Side-chain replacements in an antibody Fv against a DUF192 protein

The target was a DUF192 domain-containing protein from Actinomycetota, possibly a single domain of it: MRDLVSIAAAEVPATRGARRKGLLGRDGIEGAFVIKPCRQVHTVGMKFAIDVAFCDRTGLVVHSATLKPGRLSRLVMRSSLAIEAEAGSFKSWGLAIGDVIEVRS

The starting binder was an antibody Fv with these heavy and light variable domains: VH: EVQLVQSGAEVKKPGSSVKVSCKASGYTFNSYIISWVRQAPGQGLEWMGEILPKYDIAYYAQKFQGRVTITADESTSTAYMELSSLRSEDTAVYYCARTLSLAYPLDYWGQGTLVTVSS VL: NFMLTQPHSVSESPGKTVTISCTRSSGSIEDGPVQWYQQRPGSAPTTVIYRNTNRPSGVPDRFSGSIDSSSNSASLTISGLKTEDEADYYCQSFDVDNRAIVFGGGTKLTVL

Here is the predicted structure of the unmutated complex.
């Protein structure tokens, strides 16, 4: 299992407001943004494209996509959390479907 | 040094069960998946299933569902594979191997355990 | 539920180049990273390529991996063949929907 902190610096929002706001208003992000729980994300009102990975309760990446601004991801029923980053970050980190990721608080 | 050391060879009769052990050392046991892979004489590699020791959750290949049980004991850093209702076609070398994730290779393998099923 | 198909055997002379194919029967080859293993008789497999194109430490650079989406396949290429390369080679990917590792059928490489 791969520790997300060893892959990239990670933001884990502690409040419902921070989780709901997400990356709105930002010009980019250098690391990962973790939303838990999460089964679907959107980029409506965002300024940059993102990579998103959906993980099940064991940390297995079961779905991944790149979303341009103004998009809605599919609903991923198996997902317990989502990992967001600037588009292209997952390729740079070697993060892919089938990875088992650990997010430590 | 990472090592996976398996239990010794076994000779079994049809209809019986076998339980192979795989003792891990040299790494954090809960951080890796343990897979079981068999290879019949002169044949290819066949994945049987895996366990995530951290969660005590096992997954099985459809072919073996109902006949195989994979377990782990964190306190001894040991994984186990039990195959029941043995037949002659279950004669094979059984390997344990670890991986970081499904996207990464099986990077360290046990030495293999020959299980012979004969009447 | 998909299969990975490899040729049963390939052969080539020392110093030459061989390519071993690995074709995915359904879904996209890009849906999961492909690993390649070398197995000599009486030994456990060892990794020669991981995540499509990467070489582990200690694997010579004459081993390379590639993906061809148009043919839905992965390839292992061994250049400058040596007699020590004579072995069985397996490709491997995974089925995330069924949470299963999938091996190809294996290819016997003979170096004549």
């Amino acid at each position: 299992m791969r520790d997300l902190v060893s892959i990239a610096a990670a933001e884990v929002p502690a409040t419902r407001g921070a989780r709901r706001k997400g990356l709105l208003g930002r010009d980019g992000i250098e690391g990962a943004f973790v939303i838990k729980p999460c089964r679907q994300v959107h980029t409506v009102g965002m300024k940059f494209a993102i990579d998103v990975a959906f993980c099940d309760r064991t940390g297995l990446v079961v779905h991944s996509a790149t979303l341009k601004p103004g998009r809605l991801s599919r609903l991923v029923m198996r997902s317990s959390l989502a990992i967001e980053a600037e588009a292209g970050s997952f390729k740079s980190w070697g993060l892919a479907i089938g990875d088992v990721i650990e997010v430590r608080s | 040094e990472v090592q996976l050391v398996q239990s010794g060879a076994e000779v079994k009769k049809p209809g019986s069960s076998v339980k192979v052990s795989c003792k891990a050392s040299g790494y954090t046991f809960n951080s890796y998946i343990i897979s079981w892979v068999r290879q019949a004489p002169g044949q290819g590699l066949e994945w049987m299933g895996e366990i995530l020791p951290k969660y005590d959750i096992a997954y099985y290949a459809q072919k073996f569902q109902g006949r195989v049980t994979i377990t782990a004991d964190e306190s001894t850093s040991t994984a186990y594979m039990e195959l029941s209702s043995l037949r002659s076609e279950d004669t094979a070398v059984y390997y344990c191997a670890r991986t970081l994730s499904l996207a990464y290779p099986l990077d360290y393998w046990g030495q293999g355990t020959l299980v012979t099923v004969s009447s | 539920n998909f299969m990975l198909t490899q040729p049963h055997s390939v052969s080539e002379s020392p110093g030459k180049t061989v390519t071993i194919s690995c074709t995915r029967s359904s879904g996209s080859i890009e849906d999961g990273p492909v690993q390649w293993y070398q197995q000599r008789p009486g030994s456990a497999p060892t990794t020669v390529i991981y995540r499509n194109t990467n070489r582990p430490s200690g694997v010579p650079d004459r081993f390379s991996g590639s993906i061809d989406s148009s043919s839905n396949s992965a390839s292992l290429t061994i250049s400058g063949l040596k007699t020590e390369d004579e072995a069985d080679y397996y490709c491997q990917s995974f089925d995330v929907d069924n949470r299963a590792i999938v091996f190809g059928g294996g290819t016997k490489l003979t170096v004549l």

Numbering is sequential along each chain, and binder residues are labelled heavy or light. All structures and outcomes here were computed, and none was confirmed by experiment.

The site took in the target's N-terminus, the stretch from Asp56 to Val62, Arg78, and a loop from Gly94 to Glu102. At the start, heavy CDR3 lay along that loop and the N-terminus, with heavy CDR2 beside target Met1 and Thr58. Light CDR2 reached target Asp99, and light CDR3 covered the target's hydrophobic Leu60, Val62 and Ile97. This was the first working design.

The first variant, heavy L102H + light R51N, was predicted to bind far worse. Heavy Leu102 had rested on target Leu60 and Gly98, while light Arg51 had formed a salt bridge with target Asp99 and a hydrogen bond to the Gly94 backbone. The variant could not be placed reliably, but a more polar ring against leucine and a short, neutral amide facing aspartate were both plausible liabilities.

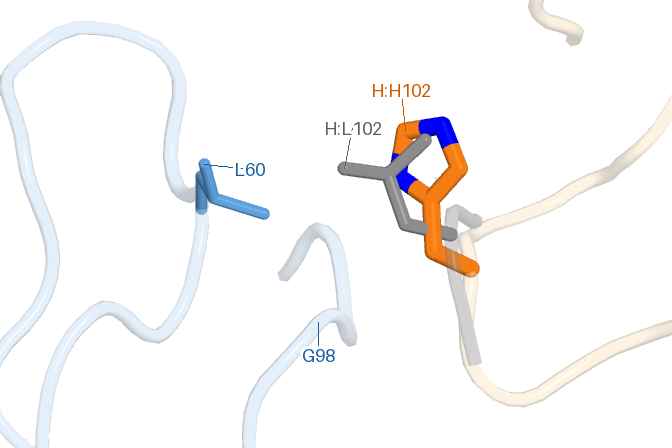
Heavy L102H is laid onto the earlier design's pose, with the old side chain gray, the new one orange, and target Leu60 and Gly98 blue. Here and below, any dashes link polar atoms that lie close in one sampled model; the description keeps to bonds found in a majority of the models.

With heavy K54I + light F94Y, predicted binding was greatly reduced. Heavy Lys54 had touched target Met1 and paired with Glu102, and light Phe94 had lain against target Ile97 and Gly98. Isoleucine could not keep the charge pair, and tyrosine brought a hydroxyl to a nonpolar contact. No dependable pose emerged to show which mattered more.

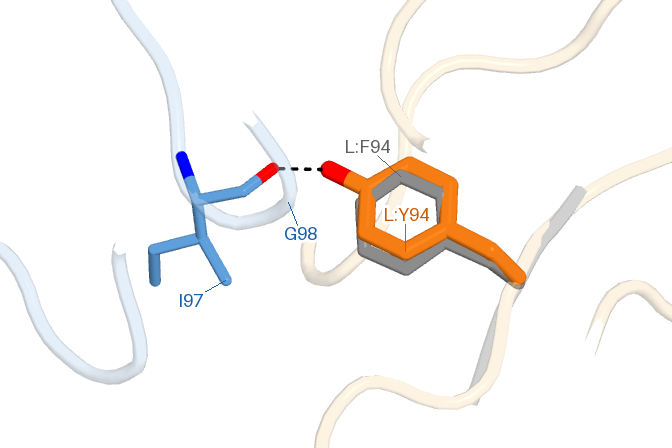
Light F94Y is shown with target Ile97 and Gly98.

Heavy Y55E + heavy L100G made the modelled interface deteriorate. Heavy Tyr55 had contacted target Met1 and Thr58, and heavy Leu100 had lain against target Met1 and Arg2, with a backbone hydrogen bond to Met1. The new arrangement was uncertain. The replacements removed an aromatic ring and an aliphatic side chain, and glycine may also have loosened the loop.

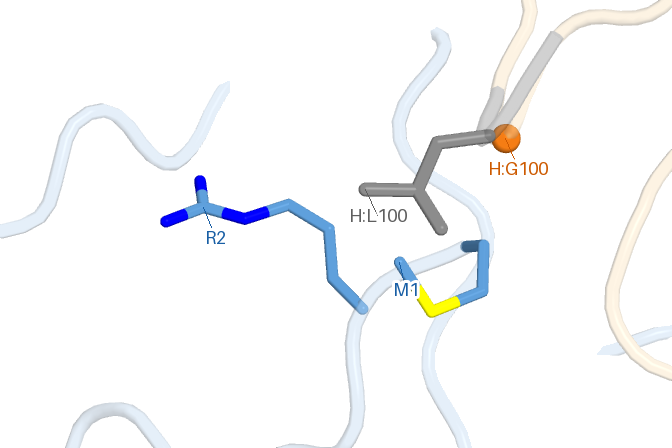
Heavy L100G is shown beside target Met1 and Arg2.

Heavy S101N + light R99Y reduced predicted binding. Heavy Asn101 kept serine's hydrogen bond to target Asp99 and added contact with Gly98. Light Tyr99 still touched target Leu60, but lacked arginine's salt bridge to Asp56 and hydrogen bond to Thr58. Elsewhere, heavy Tyr55 gained a bond to the target Thr58 backbone, while heavy Leu102 left target Leu60 and heavy Ala103 lost its backbone bond to target Gly98. The losses apparently outweighed the gains.

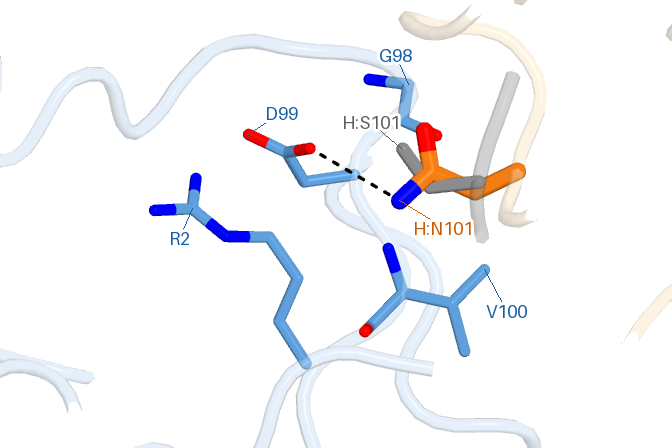
Heavy S101N is shown among target Arg2, Gly98, Asp99 and Val100.

The variant heavy A103L + light R51M was predicted to bind much worse. Heavy Ala103 had sat against target Gly98 and Asp99, close enough to bond backbone to backbone with Gly98, so leucine may have been too large. Methionine kept much of the length of light Arg51 without its charge or hydrogen bond donors. Both explanations were inferences, as the variant found no convincing position.

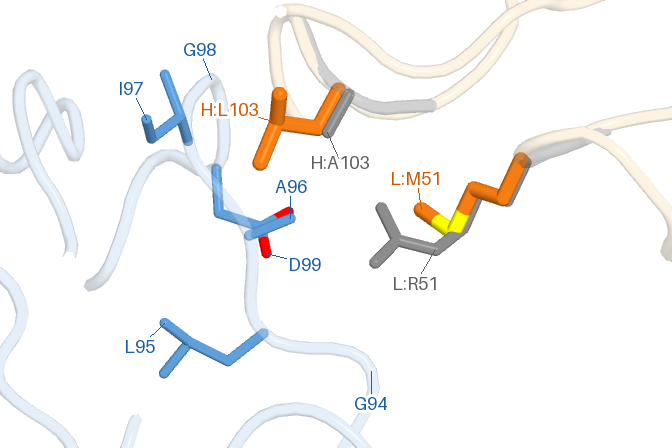
Heavy A103L + light R51M is laid onto the earlier design's pose beside target Gly94 through Asp99.

After heavy I57T + heavy A58T, the modelled interface deteriorated sharply. Heavy Ile57 had only grazed target Arg57 and Thr58, and heavy Ala58 had made no lasting contact. The variant had no reliable placement, and the old contacts did not explain so large a loss.

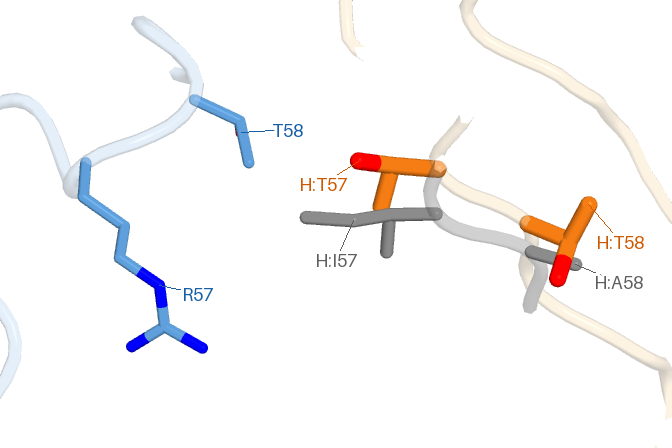
Heavy I57T + heavy A58T is shown near target Arg57 and Thr58.

Heavy L100E + light R51Y greatly reduced predicted binding. A glutamate at heavy position 100 might have paired with target Arg2, but no trustworthy pose supported that idea. It gave up leucine's nonpolar surface beside target Met1, while tyrosine could not reproduce the salt bridge from light Arg51 to target Asp99.

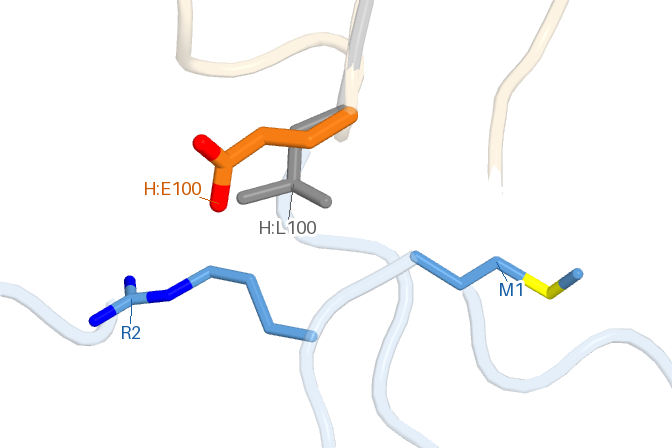
Heavy L100E is shown with target Met1 and Arg2.

With heavy Y104R + light V96I, predicted binding was improved. Heavy Tyr104 had only brushed the target, whereas arginine formed a salt bridge with target Asp99 and a hydrogen bond to the Gly94 backbone. Light Ile96 kept valine's contacts with target Leu60, Val62 and Ile97 and its backbone bond to Arg78, and light Tyr50 gained contact with target Met1. Extra positive charge near the aspartate and fuller coverage of the hydrophobic patch could each have helped. Both replacements entered the working design.

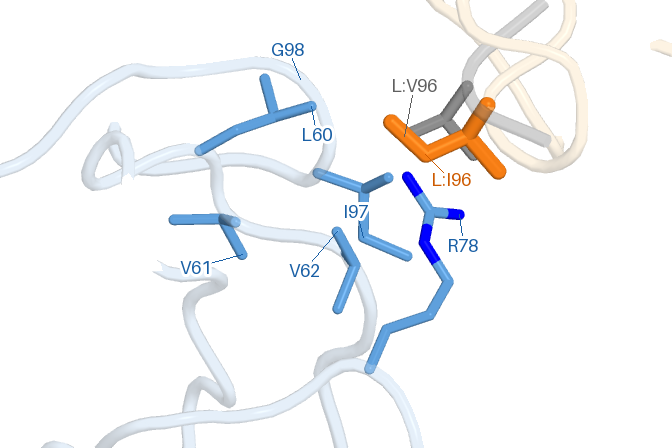
Light V96I is shown against target Leu60, Val61, Val62, Arg78, Ile97 and Gly98.

On that background, light D31Q + light F94Y was predicted to bind worse. Light position 31 made no consistent contact with either side chain. Light Tyr94 gained a hydrogen bond to the target Ile97 backbone and stayed on Gly98, but lost phenylalanine's packing against Ile97. That may have been a poor trade, although the accompanying loss of charge could also have contributed. Neither replacement was kept.

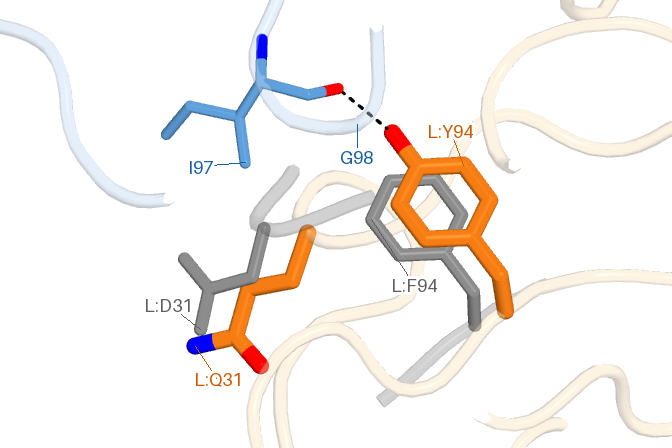
Light D31Q + light F94Y is shown with target Ile97 and Gly98.

Heavy L100H + light V34Y improved the modelled interface. In the working design, heavy Leu100 by now made only glancing contact with target Asp3, Leu4 and Val100. Histidine settled against Val100, perhaps because its flat ring fitted there more closely. Light position 34 had no steady contact before or after, so any contribution from it was probably indirect. The pair was carried forward.

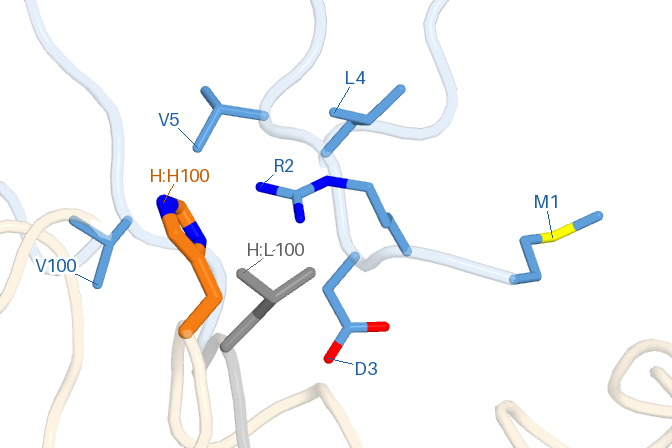
Heavy L100H is shown with target Met1 through Val5 and Val100.

For heavy P105N + light I96F, predicted binding was sharply reduced. Light Ile96 had fitted against target Leu60, Val62 and Ile97, where a phenyl ring may have been too bulky. Heavy Pro105 had no regular contact with the target, but might have held its loop in shape. Without a credible pose, the two possibilities stayed open.

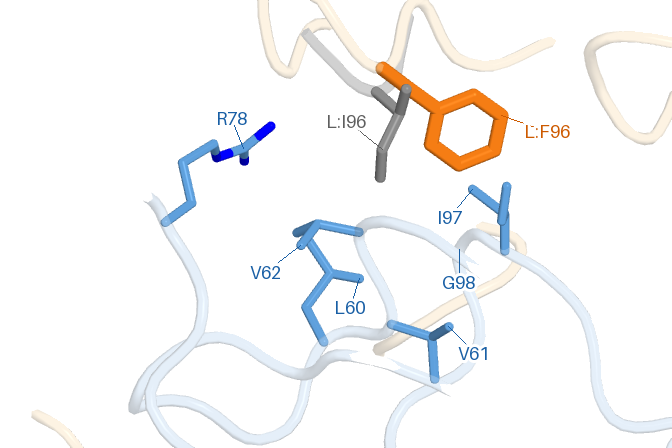
Light I96F is laid onto the earlier design's pose beside target Leu60, Val61, Val62, Arg78, Ile97 and Gly98.

Heavy L102S + light R51Y was predicted to bind far worse, and its placement was uncertain. Serine was probably too small and polar to cover target Leu60 as heavy Leu102 had. Tyrosine again removed the charge that light Arg51 had presented to target Asp99.

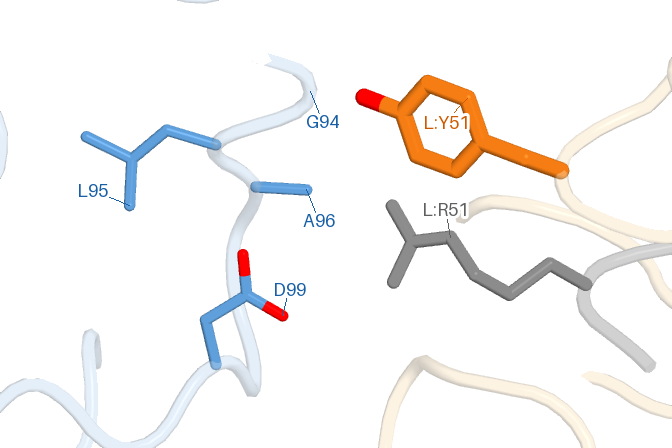
Light R51Y is shown beside target Gly94, Leu95, Ala96 and Asp99.

With heavy L102W + light Y50W, the modelled interface deteriorated greatly. Yet heavy Trp102 kept the contact with target Leu60 and the backbone bond to Gly98, and also leaned on Gly98. Light position 50, in the framework, had no stable contact in either design. Heavy Ser101 switched its hydrogen bond from the target Gly98 backbone to Asp99, which hinted at a shifted loop but hardly explained the size of the loss.

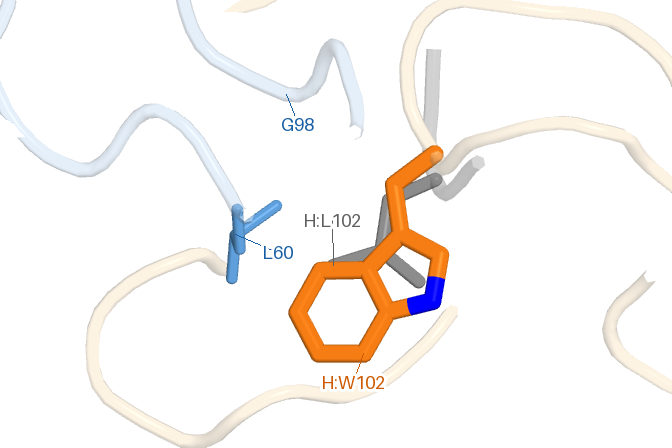
Heavy L102W is shown against target Leu60 and Gly98.

Heavy A103Y + heavy P105K brought a large reduction in predicted binding and left the pose unresolved. Tyrosine, like leucine earlier, may have crowded the close approach of heavy Ala103 to target Gly98 and Asp99. The loss of heavy Pro105 could equally have disturbed the loop.

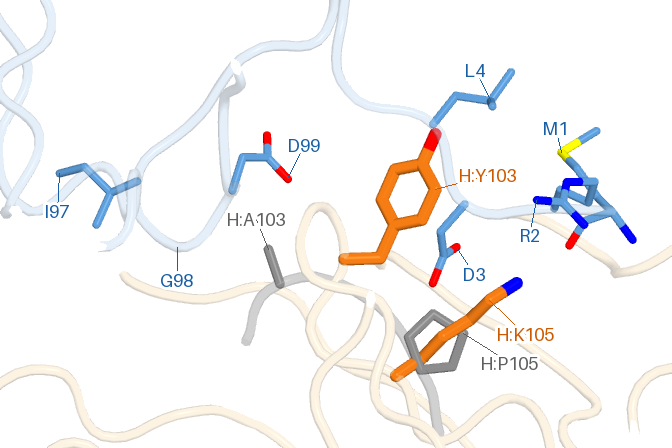
Heavy A103Y + heavy P105K is laid onto the earlier design's pose near target Met1 through Leu4 and Ile97 through Asp99.

The variant heavy H100P + light I96V was predicted to bind worse. Heavy Pro100 exchanged histidine's contact with target Val100 for a backbone hydrogen bond with Met1, and heavy Leu102 gained contact with target Gly98. Light Val96 reached the same partners as isoleucine with a smaller side chain. Less complete packing at either replaced position could have accounted for the result.

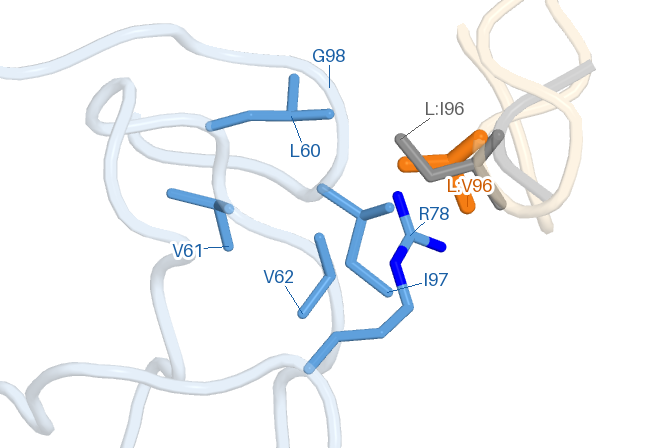
Light I96V is shown with target Leu60, Val61, Val62, Arg78, Ile97 and Gly98.

Under heavy L52T + heavy R104Y, the modelled interface deteriorated severely. Heavy Leu52 had reached target Thr58, which the shorter threonine no longer held. Heavy Arg104, which in this working design lay against target Asp3, gave way to a tyrosine that only skimmed target Arg2 and Asp99. Both positions thus lost contact, and neither could be blamed alone.

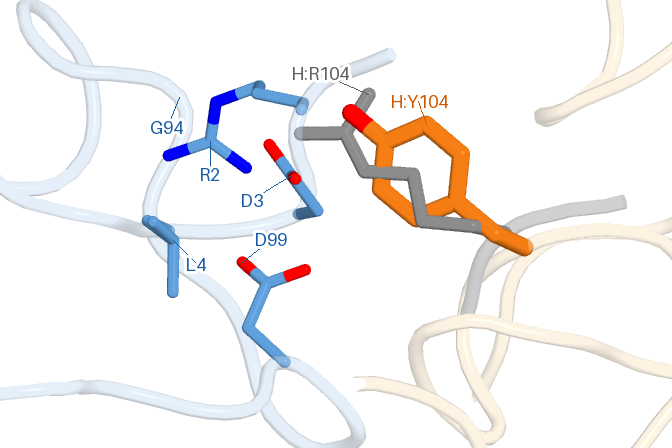
Heavy R104Y is shown among target Arg2, Asp3, Leu4, Gly94 and Asp99.

Heavy H100L + heavy R104Y, which restored the starting heavy chain, reduced predicted binding. Heavy Leu100, Ser31 and Lys54 regained their contacts with target Met1, and heavy Ser101 its hydrogen bond to target Asp99. These apparently did not make up for losing histidine on target Val100 and arginine on target Asp3. The comparison supported the two heavy replacements as a pair, and they stayed.

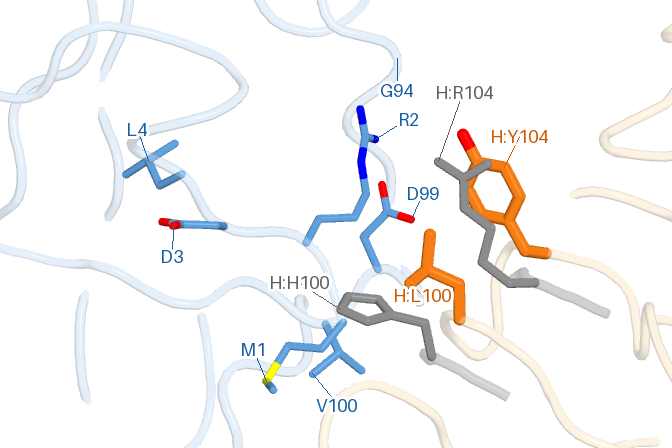
Heavy H100L + heavy R104Y is shown with target Met1 through Leu4, Gly94, Asp99 and Val100.

Light P33L + light N98L was predicted to bind better. Light Pro33 had made no steady contact, and leucine there just reached target Ala96 and Ile97. Light position 98 had no persistent partner either way. A little added nonpolar contact or a change in loop shape may have helped, but the contacts offered no clear explanation. Both replacements were kept.

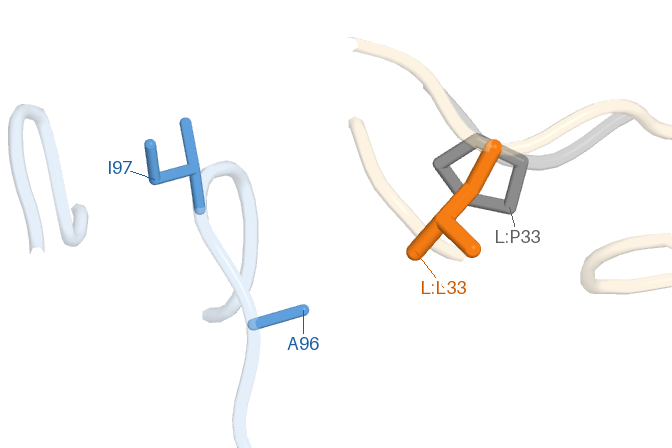
Light P33L is shown beside target Ala96 and Ile97.

That variant was the best overall, combining heavy L100H + Y104R with light P33L + V34Y + V96I + N98L. It was predicted to bind far better than the start, although its modelled interface carried only moderate confidence.

Its sequences were: VH: EVQLVQSGAEVKKPGSSVKVSCKASGYTFNSYIISWVRQAPGQGLEWMGEILPKYDIAYYAQKFQGRVTITADESTSTAYMELSSLRSEDTAVYYCARTHSLARPLDYWGQGTLVTVSS VL: NFMLTQPHSVSESPGKTVTISCTRSSGSIEDGLYQWYQQRPGSAPTTVIYRNTNRPSGVPDRFSGSIDSSSNSASLTISGLKTEDEADYYCQSFDIDLRAIVFGGGTKLTVL

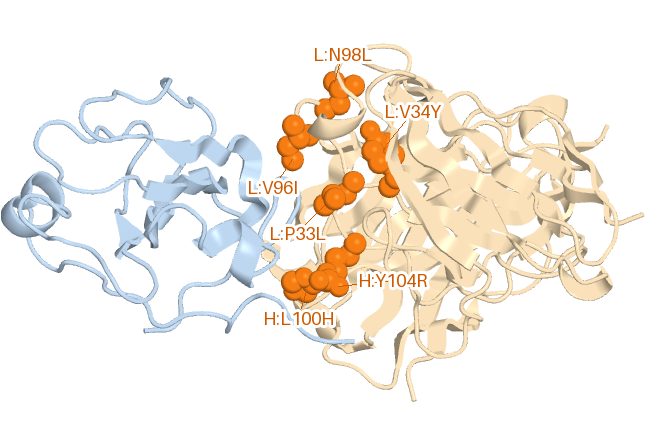
The whole final complex is shown with the target pale blue, the binder pale orange, and side chains that differ from the start as orange spheres.

Since replacements always came in pairs, the preferences at single positions remained inferences. The predictions favored a heavy CDR3 lying close along target Gly98 to Val100. Heavy Ser101 and the backbones of heavy Leu102 and Ala103 hydrogen bonded to target Gly98, with a medium-sized hydrophobic side chain at heavy 102 covering target Leu60 and a small one at heavy 103. Histidine at heavy 100 and arginine at heavy 104 were favored together, although the arginine's partners varied and it was not among the final design's main contacts.

Around that centre, the predictions favored arginines facing the target's aspartates, light Arg51 at Asp99 and light Arg99 at Asp56. They also favored a branched aliphatic residue at light 96 on target Leu60, Val62 and Ile97, phenylalanine at light 94 on target Ile97, and heavy Leu52 and Tyr55 against target Thr58. They disfavored variants that neutralized those arginines, enlarged heavy 103, put a polar or very bulky residue at heavy 102, placed an aromatic ring at light 96, added a hydroxyl at light 94, or removed heavy Pro105. Regaining contact with target Met1 was no substitute, in these models, for a close fit along the target's Gly98 loop and the hydrophobic patch beside it.